# A nanobody against a Halobacteriovorax DOMON-like protein

The surface this nanobody covers combines strands, loops and a short helical stretch, with aromatic and aliphatic side chains lying among charged ones. It belongs to a DOMON-like domain-containing protein from an unclassified Halobacteriovorax.

Target sequence: MTYSLIPFKRNETSLEVLASASIKTDLIELKYELSGPLESIMIPDEVSRDRKIGLWESTCFEFFLLDKNSSSYYEFNFSPSGMWNCFFFKKSGNELSESPCQISKFEVDKGANYFELVIHIDLNSLNQEFQNIDEFLVNLTAVLEKEKLSYWALSHGLEKPNFHDFKTYVEIKKVR

Starting nanobody: EVQLVESGGGLVQAGGSLRLSCVASGIDDDLDRAAWYRQPPGNERDWVATILMGYTLLADSVKGRFTVSRDNAKNTLYLQMNSLEPEDTATYYCWDFFASIWGQGTLVTVSS

Backbone model:
Amino acid sequence: MTYSLIPFKRNETSLEVLASASIKTDLIELKYELSGPLESIMIPDEVSRDRKIGLWESTCFEFFLLDKNSSSYYEFNFSPSGMWNCFFFKKSGNELSESPCQISKFEVDKGANYFELVIHIDLNSLNQEFQNIDEFLVNLTAVLEKEKLSYWALSHGLEKPNFHDFKTYVEIKKVR
Amino acid sequence: EVQLVESGGGLVQAGGSLRLSCVASGIDDDLDRAAWYRQPPGNERDWVATILMGYTLLADSVKGRFTVSRDNAKNTLYLQMNSLEPEDTATYYCWDFFASIWGQGTLVTVSS
């Protein structure tokens, strides 16, 4: 399913931001696409596949994966530089940690008027309780850096951008 | 005008403690998504700690010694630094994710 992401402040722009997610038995497939005038957007060149904290300070694509029953969730950060991270927010005890995670595909393709990022996440590398869920609540988001950061998501609340607001998440059923 | 003001820096002997504050003004935001960074002399800015919706995450280099917290009523972010080492010498900055702004910084010097 492909979604058109919405900027929090609806400024006039010709930039289109698309994101898609598919959850299969063993695999989560993500794709993010930018179309339009990219010259003003900071898109860093590839550097490494290292994990890094703080990627949200610049252009960063994000995926949130929520277990409705426990209210525990993952946040994934993907930089065009190839750096990434995976955080687990455990509702019990309000715990946050960098989580084990295997990324089996991380591909960047870009030109003057387009950017594409394809990510495959090994679902079996996540916590065991997430491997047995058939329906997830998800969010697909982007932070885009021009002069300041702009916040793009499936939807937004009224007062401020908040990618952790579960009311903005959508259901995705695992495809067998 | 949106501003972040850090305070509480100073000179301290190794093994000592300091508490840094970051006060936000002019922001329609309660610092629920904010971070502490530091820039050692002659080096790049390094991430220290993050607070996200009441969750906290600390860099490995400061785990067990530093604590981050927030006072919602005062719109203030804190960094409690204990067991300070000379390697902690840096200018410490507050970052607000929503407003995408930095504070001016506060200098911490840890002497041996």

All structures and outcomes here are computed predictions, not measurements. Residues are numbered sequentially along each chain, not by an antibody scheme. Each variant edits the binder and is compared with the parent sequence, the best design so far.

## CDR2 and CDR3

Variant 1 combines Y55I in CDR2 with F98L in CDR3, making two aromatic side chains aliphatic. The starting binder cannot be placed reliably on the target, so its contacts are unknown. Can Y55I/F98L out-bind the parent sequence?

Result: No, it is predicted to fall short. Its placement is also uncertain, and neither edit can be blamed alone.

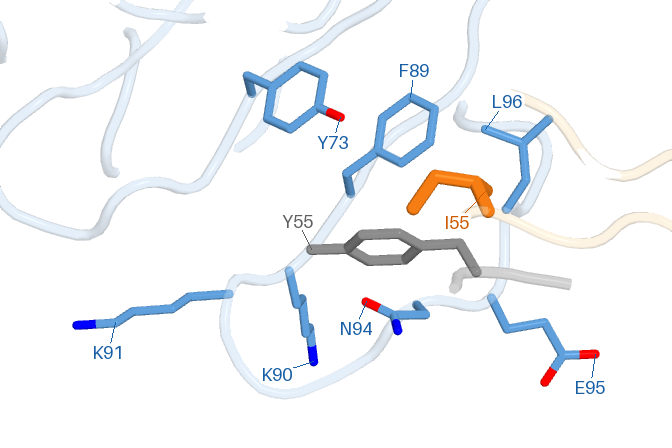
Y55I is shown near target Phe89, Asn94 and Leu96, with the old side chain gray, the new one orange and target residues blue. Each close-up shows one of several predicted models, with close polar atoms joined by dashes; the text goes by what most predictions agree on, which may be fewer bonds.

Variant 2 replaces binder Tyr55 with the small, polar threonine. Does Y55T disrupt association with the target?

Result: Yes, predicted association is disrupted. There are no dependable contacts to explain why.

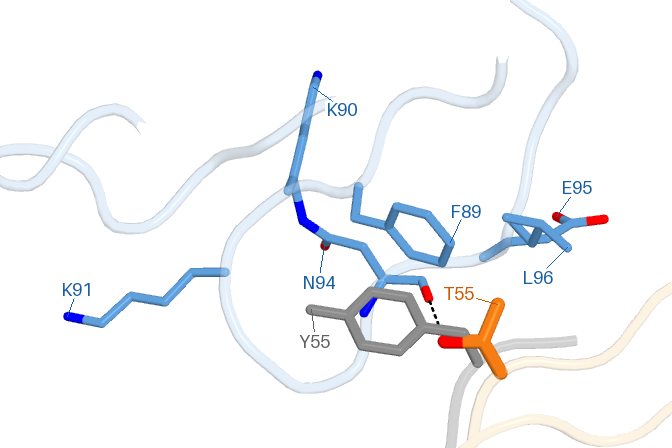
Y55T is shown with target Phe89, Lys90 and Glu95.

Variant 3 puts a long, positively charged arginine at the same position. Does Y55R weaken binding?

Result: Yes, it is predicted to, again without a settled pose. Tyrosine thus fares better here than either threonine or arginine.

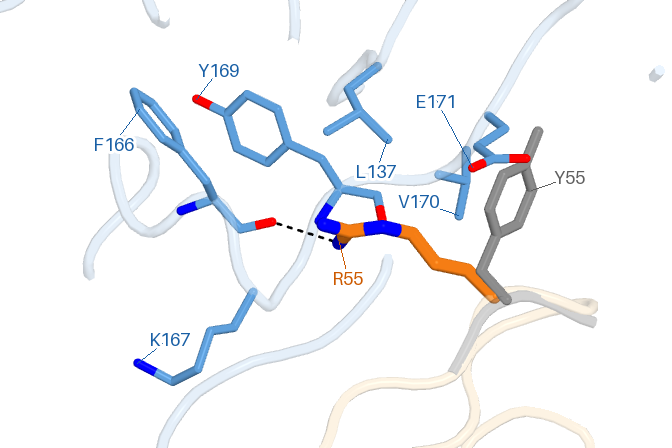
Y55R is shown near target Phe166, Tyr169 and Glu171, with the old binder laid onto the new pose.

Variant 4 changes binder Met53 to a branched leucine and enlarges Tyr55 to tryptophan, both in CDR2. Is M53L/Y55W a gain-of-affinity pair?

Result: No, it reduces predicted affinity. The pose stays unresolved, and the two effects cannot be separated.

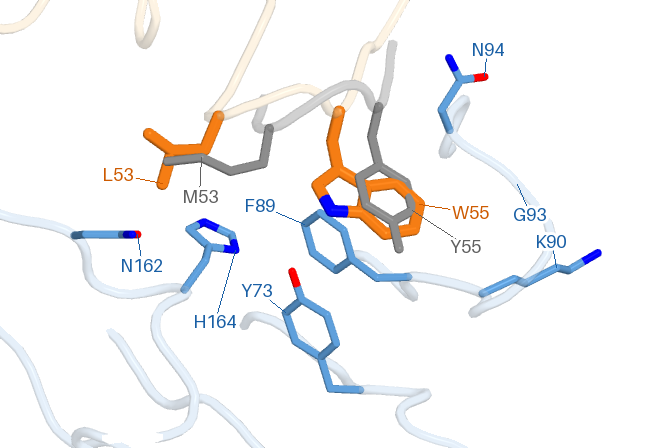
M53L/Y55W is shown with target Phe89, Asn94 and His164.

Variant 5 makes binder Leu57 in CDR2 aromatic and Ser100 in CDR3 hydrophobic. Can L57Y/S100L out-bind the parent sequence?

Result: No, its computed binding falls short, with no trustworthy structure to suggest a cause. The starting design remains the parent sequence.

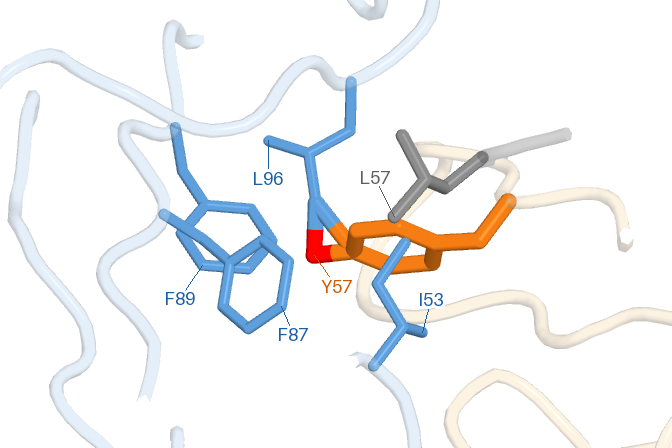
L57Y is shown with target Ile53, Phe87, Phe89 and Leu96.

## Around the target's Lys160 to His164 loop

Variant 6 exchanges the acidic binder Asp32 in CDR1, whose contacts are likewise unknown, for tyrosine. Does D32Y disrupt association with the target?

Result: No, predicted association is promoted. The binder now takes a defined pose, with Tyr32 grazing target Pro161, Asn162, Phe163 and His164. A neutral ring may suit this loop better than a carboxylate, which is costly to remove from water, though such light contact is a thin explanation. D32Y is carried forward.

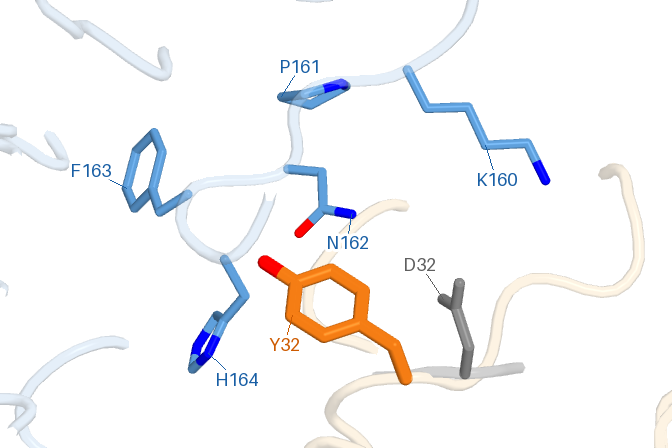
D32Y is shown beside the target loop from Lys160 to His164.

Variant 7 shortens binder Leu52 in CDR2 to valine and adds a hydroxyl to Phe98. Leu52 rests on target Phe89, while Phe98 lies against target Lys160 and Pro161 and makes a backbone hydrogen bond to Tyr151. Does L52V/F98Y weaken binding?

Result: No, it greatly strengthens predicted binding. Val52 meets target His164 as well as Phe89. Tyr98 keeps the backbone bond, contacts target Tyr151, Pro161 and Asn162, and hydrogen-bonds to the Phe163 backbone. Binder Tyr55 gains contact with target Glu95, although CDR2 hydrogen bonds to target Lys90 and Asn94 disappear, as does a salt bridge from binder Arg33 to target Glu62. The binder seems to settle differently, but this pair alone cannot show which edit matters. Both are kept.

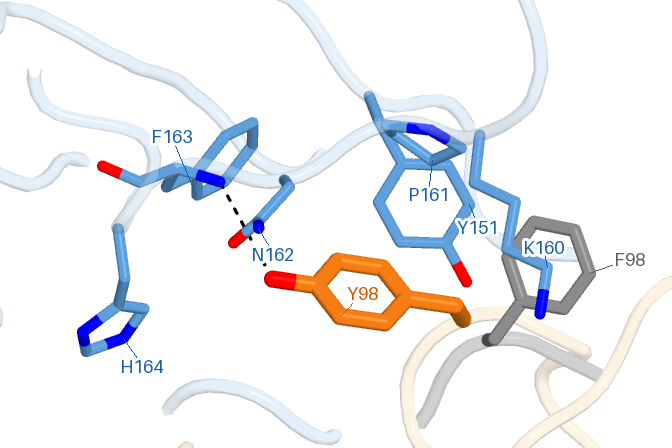
F98Y is shown with target Tyr151, Pro161, Asn162 and Phe163.

Variant 8 removes the hydroxyl from binder Tyr98, the group bonded to the target Phe163 backbone. Is Y98F a gain-of-affinity substitution?

Result: No, predicted affinity is essentially unchanged. Phe98 contacts target Phe8, Lys160 and Pro161 and retains its backbone bond to Tyr151. The hydroxyl appears dispensable, which points to L52V as the source of the previous gain. The parent sequence keeps Tyr98.

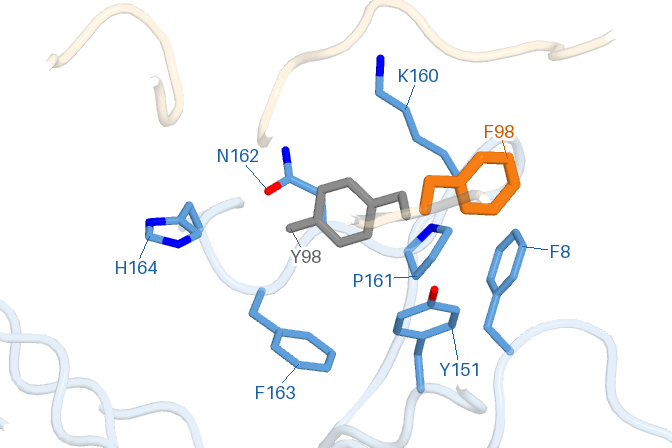
Y98F is shown with target Phe8, Tyr151, Pro161 and Phe163.

## Around target Trp56 and Glu75

Variant 9 puts tryptophan and leucine at binder positions 32 and 33 in CDR1. Tyr32 touches target Asn162 and hydrogen-bonds to the Pro161 backbone. Arg33 lies against target Trp56, forms a salt bridge with Glu75 and hydrogen-bonds to His164. Can Y32W/R33L out-bind the parent sequence?

Result: No, it is predicted to fall far short. Trp32 preserves the tyrosine's contacts and adds target Lys160, but Leu33 only brushes Tyr151, and binder Phe97 loses target Val143. Losing the charge pair is a plausible cause, though the tryptophan may contribute.

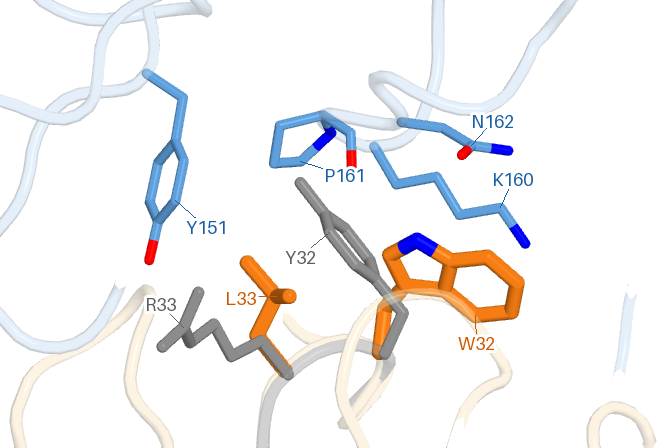
Y32W/R33L is shown near target Tyr151, Lys160, Pro161 and Asn162, with the old binder laid onto the new pose.

Variant 10 changes only binder Arg33, the partner of target Trp56, Glu75 and His164, to lysine. Does R33K disrupt association with the target?

Result: No, modelled association improves. Lys33 gives up the His164 bond but keeps the Trp56 contact and Glu75 salt bridge, while binder Trp95 gains contact with target Leu149. A slimmer cation may satisfy the acid while letting its neighbours fit better. R33K joins the parent sequence.

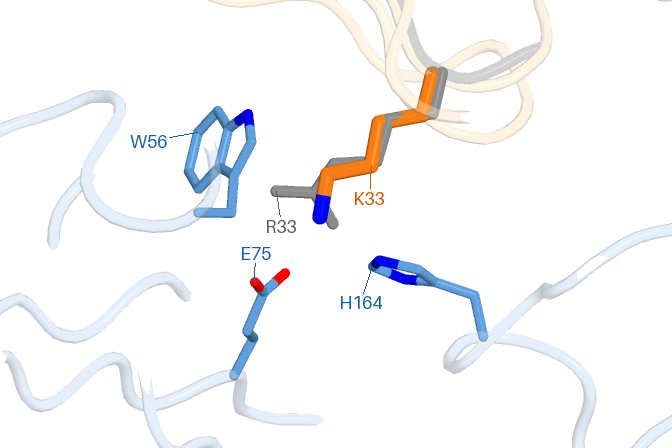
R33K is shown with target Trp56, Glu75 and His164.

Variant 11 adds a hydroxyl to binder Phe97 in CDR3, which nestles among target Trp56, Val143, Tyr151 and Phe163 and makes a backbone hydrogen bond to Tyr151. Does F97Y weaken binding?

Result: Yes, predicted binding is much weaker. Tyr97 keeps its interactions with Trp56 and Tyr151 but loses Val143 and Phe163. This hydrophobic pocket probably cannot accommodate a longer side chain with a polar tip.

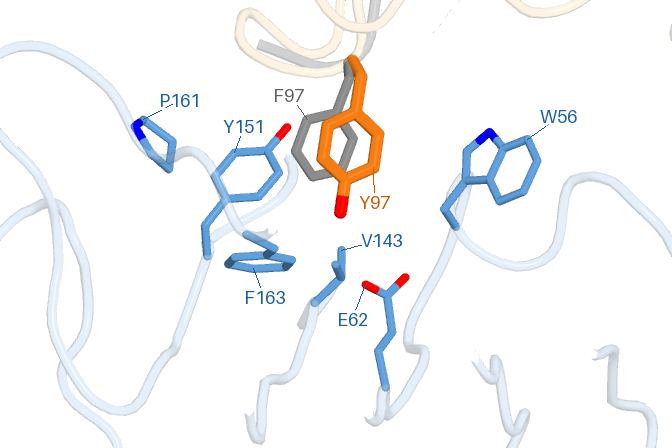
F97Y is shown among target Trp56, Val143, Tyr151 and Phe163.

## The target's strands and their surroundings

Variant 12 places tryptophan at binder position 32 and arginine at 55. Tyr32 now touches target Lys160 and Asn162 and bonds to the Pro161 backbone, while Tyr55 covers target Phe89, Asn94, Glu95 and Leu96. Is Y32W/Y55R a gain-of-affinity pair?

Result: No, it sharply reduces predicted affinity. Trp32 stays against the loop without its hydrogen bond. Arg55 leaves Glu95 and Leu96 and bonds to the backbone of target Lys90 and Lys91. Binder Thr56 gains backbone bonds to target Asn94 and Leu96, but Phe97 loses target Phe163 and Tyr98 loses its bond to target Tyr151. New bonds in CDR2 may not repay a loosened CDR3, although neither edit is isolated here.

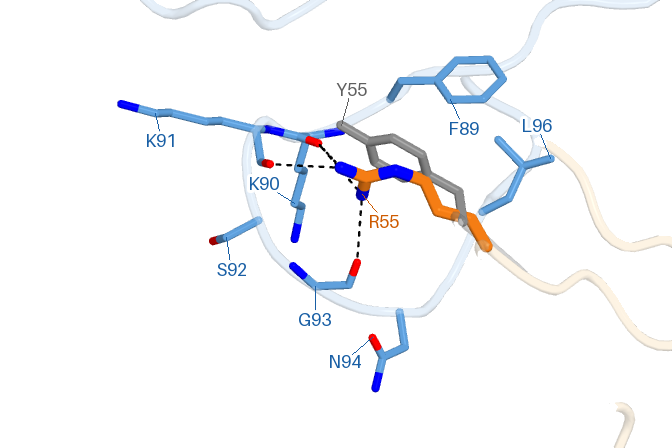
Y55R is shown with target Phe89, Lys90, Lys91 and Asn94.

Variant 13 removes a methyl group from binder Thr50 in CDR2, which only skims target Ile53 and Trp56. Can T50S out-bind the parent sequence?

Result: No, it is expected to fall short. Ser50 retains just a faint contact with Trp56. Binder Asp28 and Tyr55 gain hydrogen bonds to target Lys160 and Lys90, respectively, but Tyr32 loses target Pro161 and Asn162, and Tyr55 loses Glu95. The methyl may help seat the binder, though the local contacts explain little.

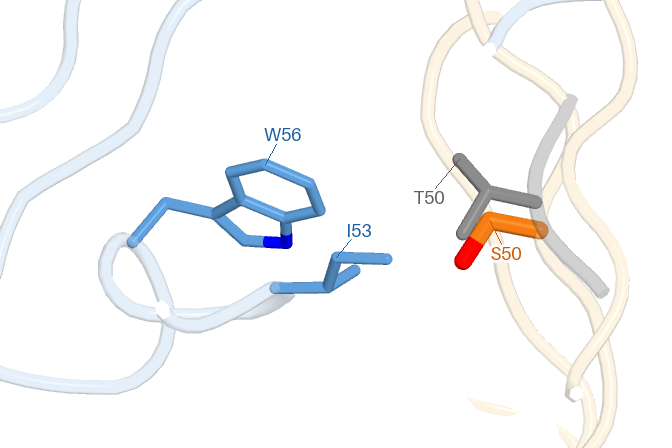
T50S is shown with target Ile53 and Trp56.

Variant 14 changes the lightly engaged binder Thr50 to valine, and Leu57, which rests on target Phe87 and Leu96, to isoleucine. Does T50V/L57I disrupt association with the target?

Result: No, predicted association is about the same. Val50 sits more firmly on target Trp56, and Ile57 keeps the leucine's partners. Binder Tyr55 shifts from target Glu95 toward Lys90 and Gly93, Tyr32 loses its hydrogen bond, and Trp95 loses target Leu149. Gains and losses may cancel between these similarly sized side chains. Neither edit is kept.

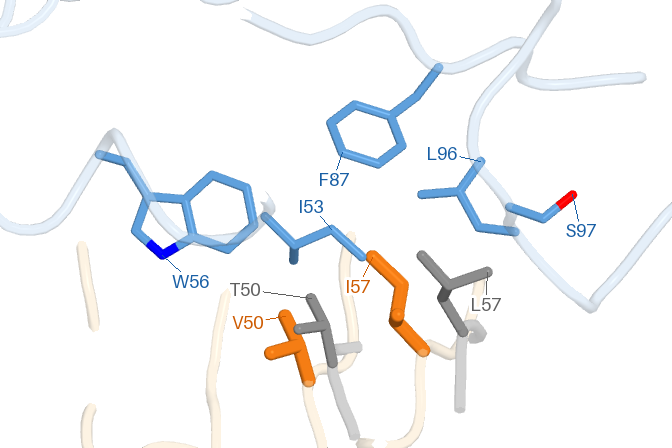
T50V/L57I is shown with target Ile53, Trp56, Phe87 and Leu96.

Variant 15 substitutes leucine for binder Phe97, the ring surrounded by target Trp56, Val143, Tyr151 and Phe163. Does F97L weaken binding?

Result: Yes, computed binding drops steeply. Leu97 keeps only the packing and backbone bond with Tyr151. Target Lys160 also trades contact with binder Tyr32 for a bond with Asp28. Leucine is hydrophobic but probably too small to span the pocket, so the parent sequence stands.

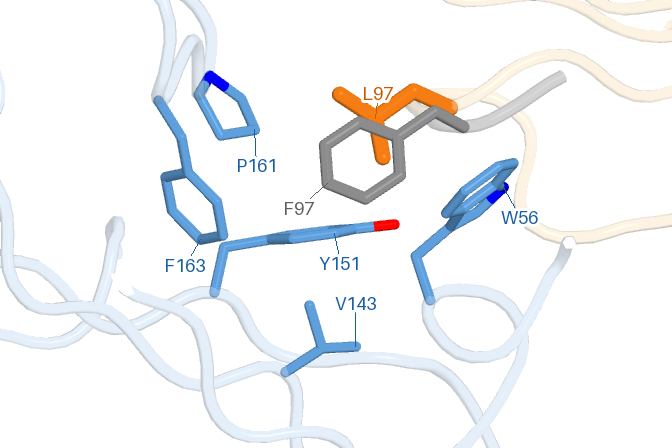
F97L is shown among target Trp56, Val143, Tyr151 and Phe163.

## The whole interface

The best design is variant 10, which carries D32Y/R33K/L52V/F98Y. It is predicted to bind far better than the start, through a confidently modelled interface.

Final sequence: EVQLVESGGGLVQAGGSLRLSCVASGIDDDLYKAAWYRQPPGNERDWVATIVMGYTLLADSVKGRFTVSRDNAKNTLYLQMNSLEPEDTATYYCWDFYASIWGQGTLVTVSS

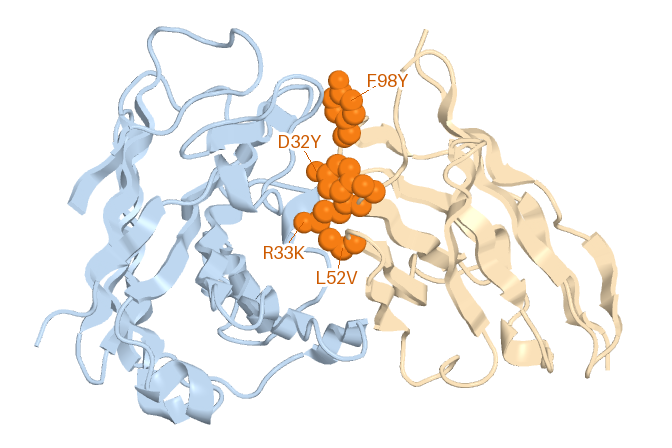
The final complex is shown with the target pale blue, the binder pale orange and the side chains that differ from the start as orange spheres.

The predictions favor a binder with phenylalanine at 97, filling the pocket of target Trp56, Val143, Tyr151 and Phe163, and a cation at 33, preferably lysine, paired with target Glu75. They also favor tyrosine at 32 along the target's Pro161 loop and a compact valine at 52 against target Phe89 and His164. Position 98 accepts either phenylalanine or tyrosine. Binder Tyr55 and Leu57 cover the strands around target Leu96, and valine at 50 with isoleucine at 57 is tolerated.

Above all, the predictions argue against adding a hydroxyl or removing the ring at 97. They also disfavor serine at 50 and pairing tryptophan at 32 with either leucine at 33 or arginine at 55. Every variant that replaces Tyr55 fares worse, although most lack a reliable pose, so tyrosine remains the best-supported choice there.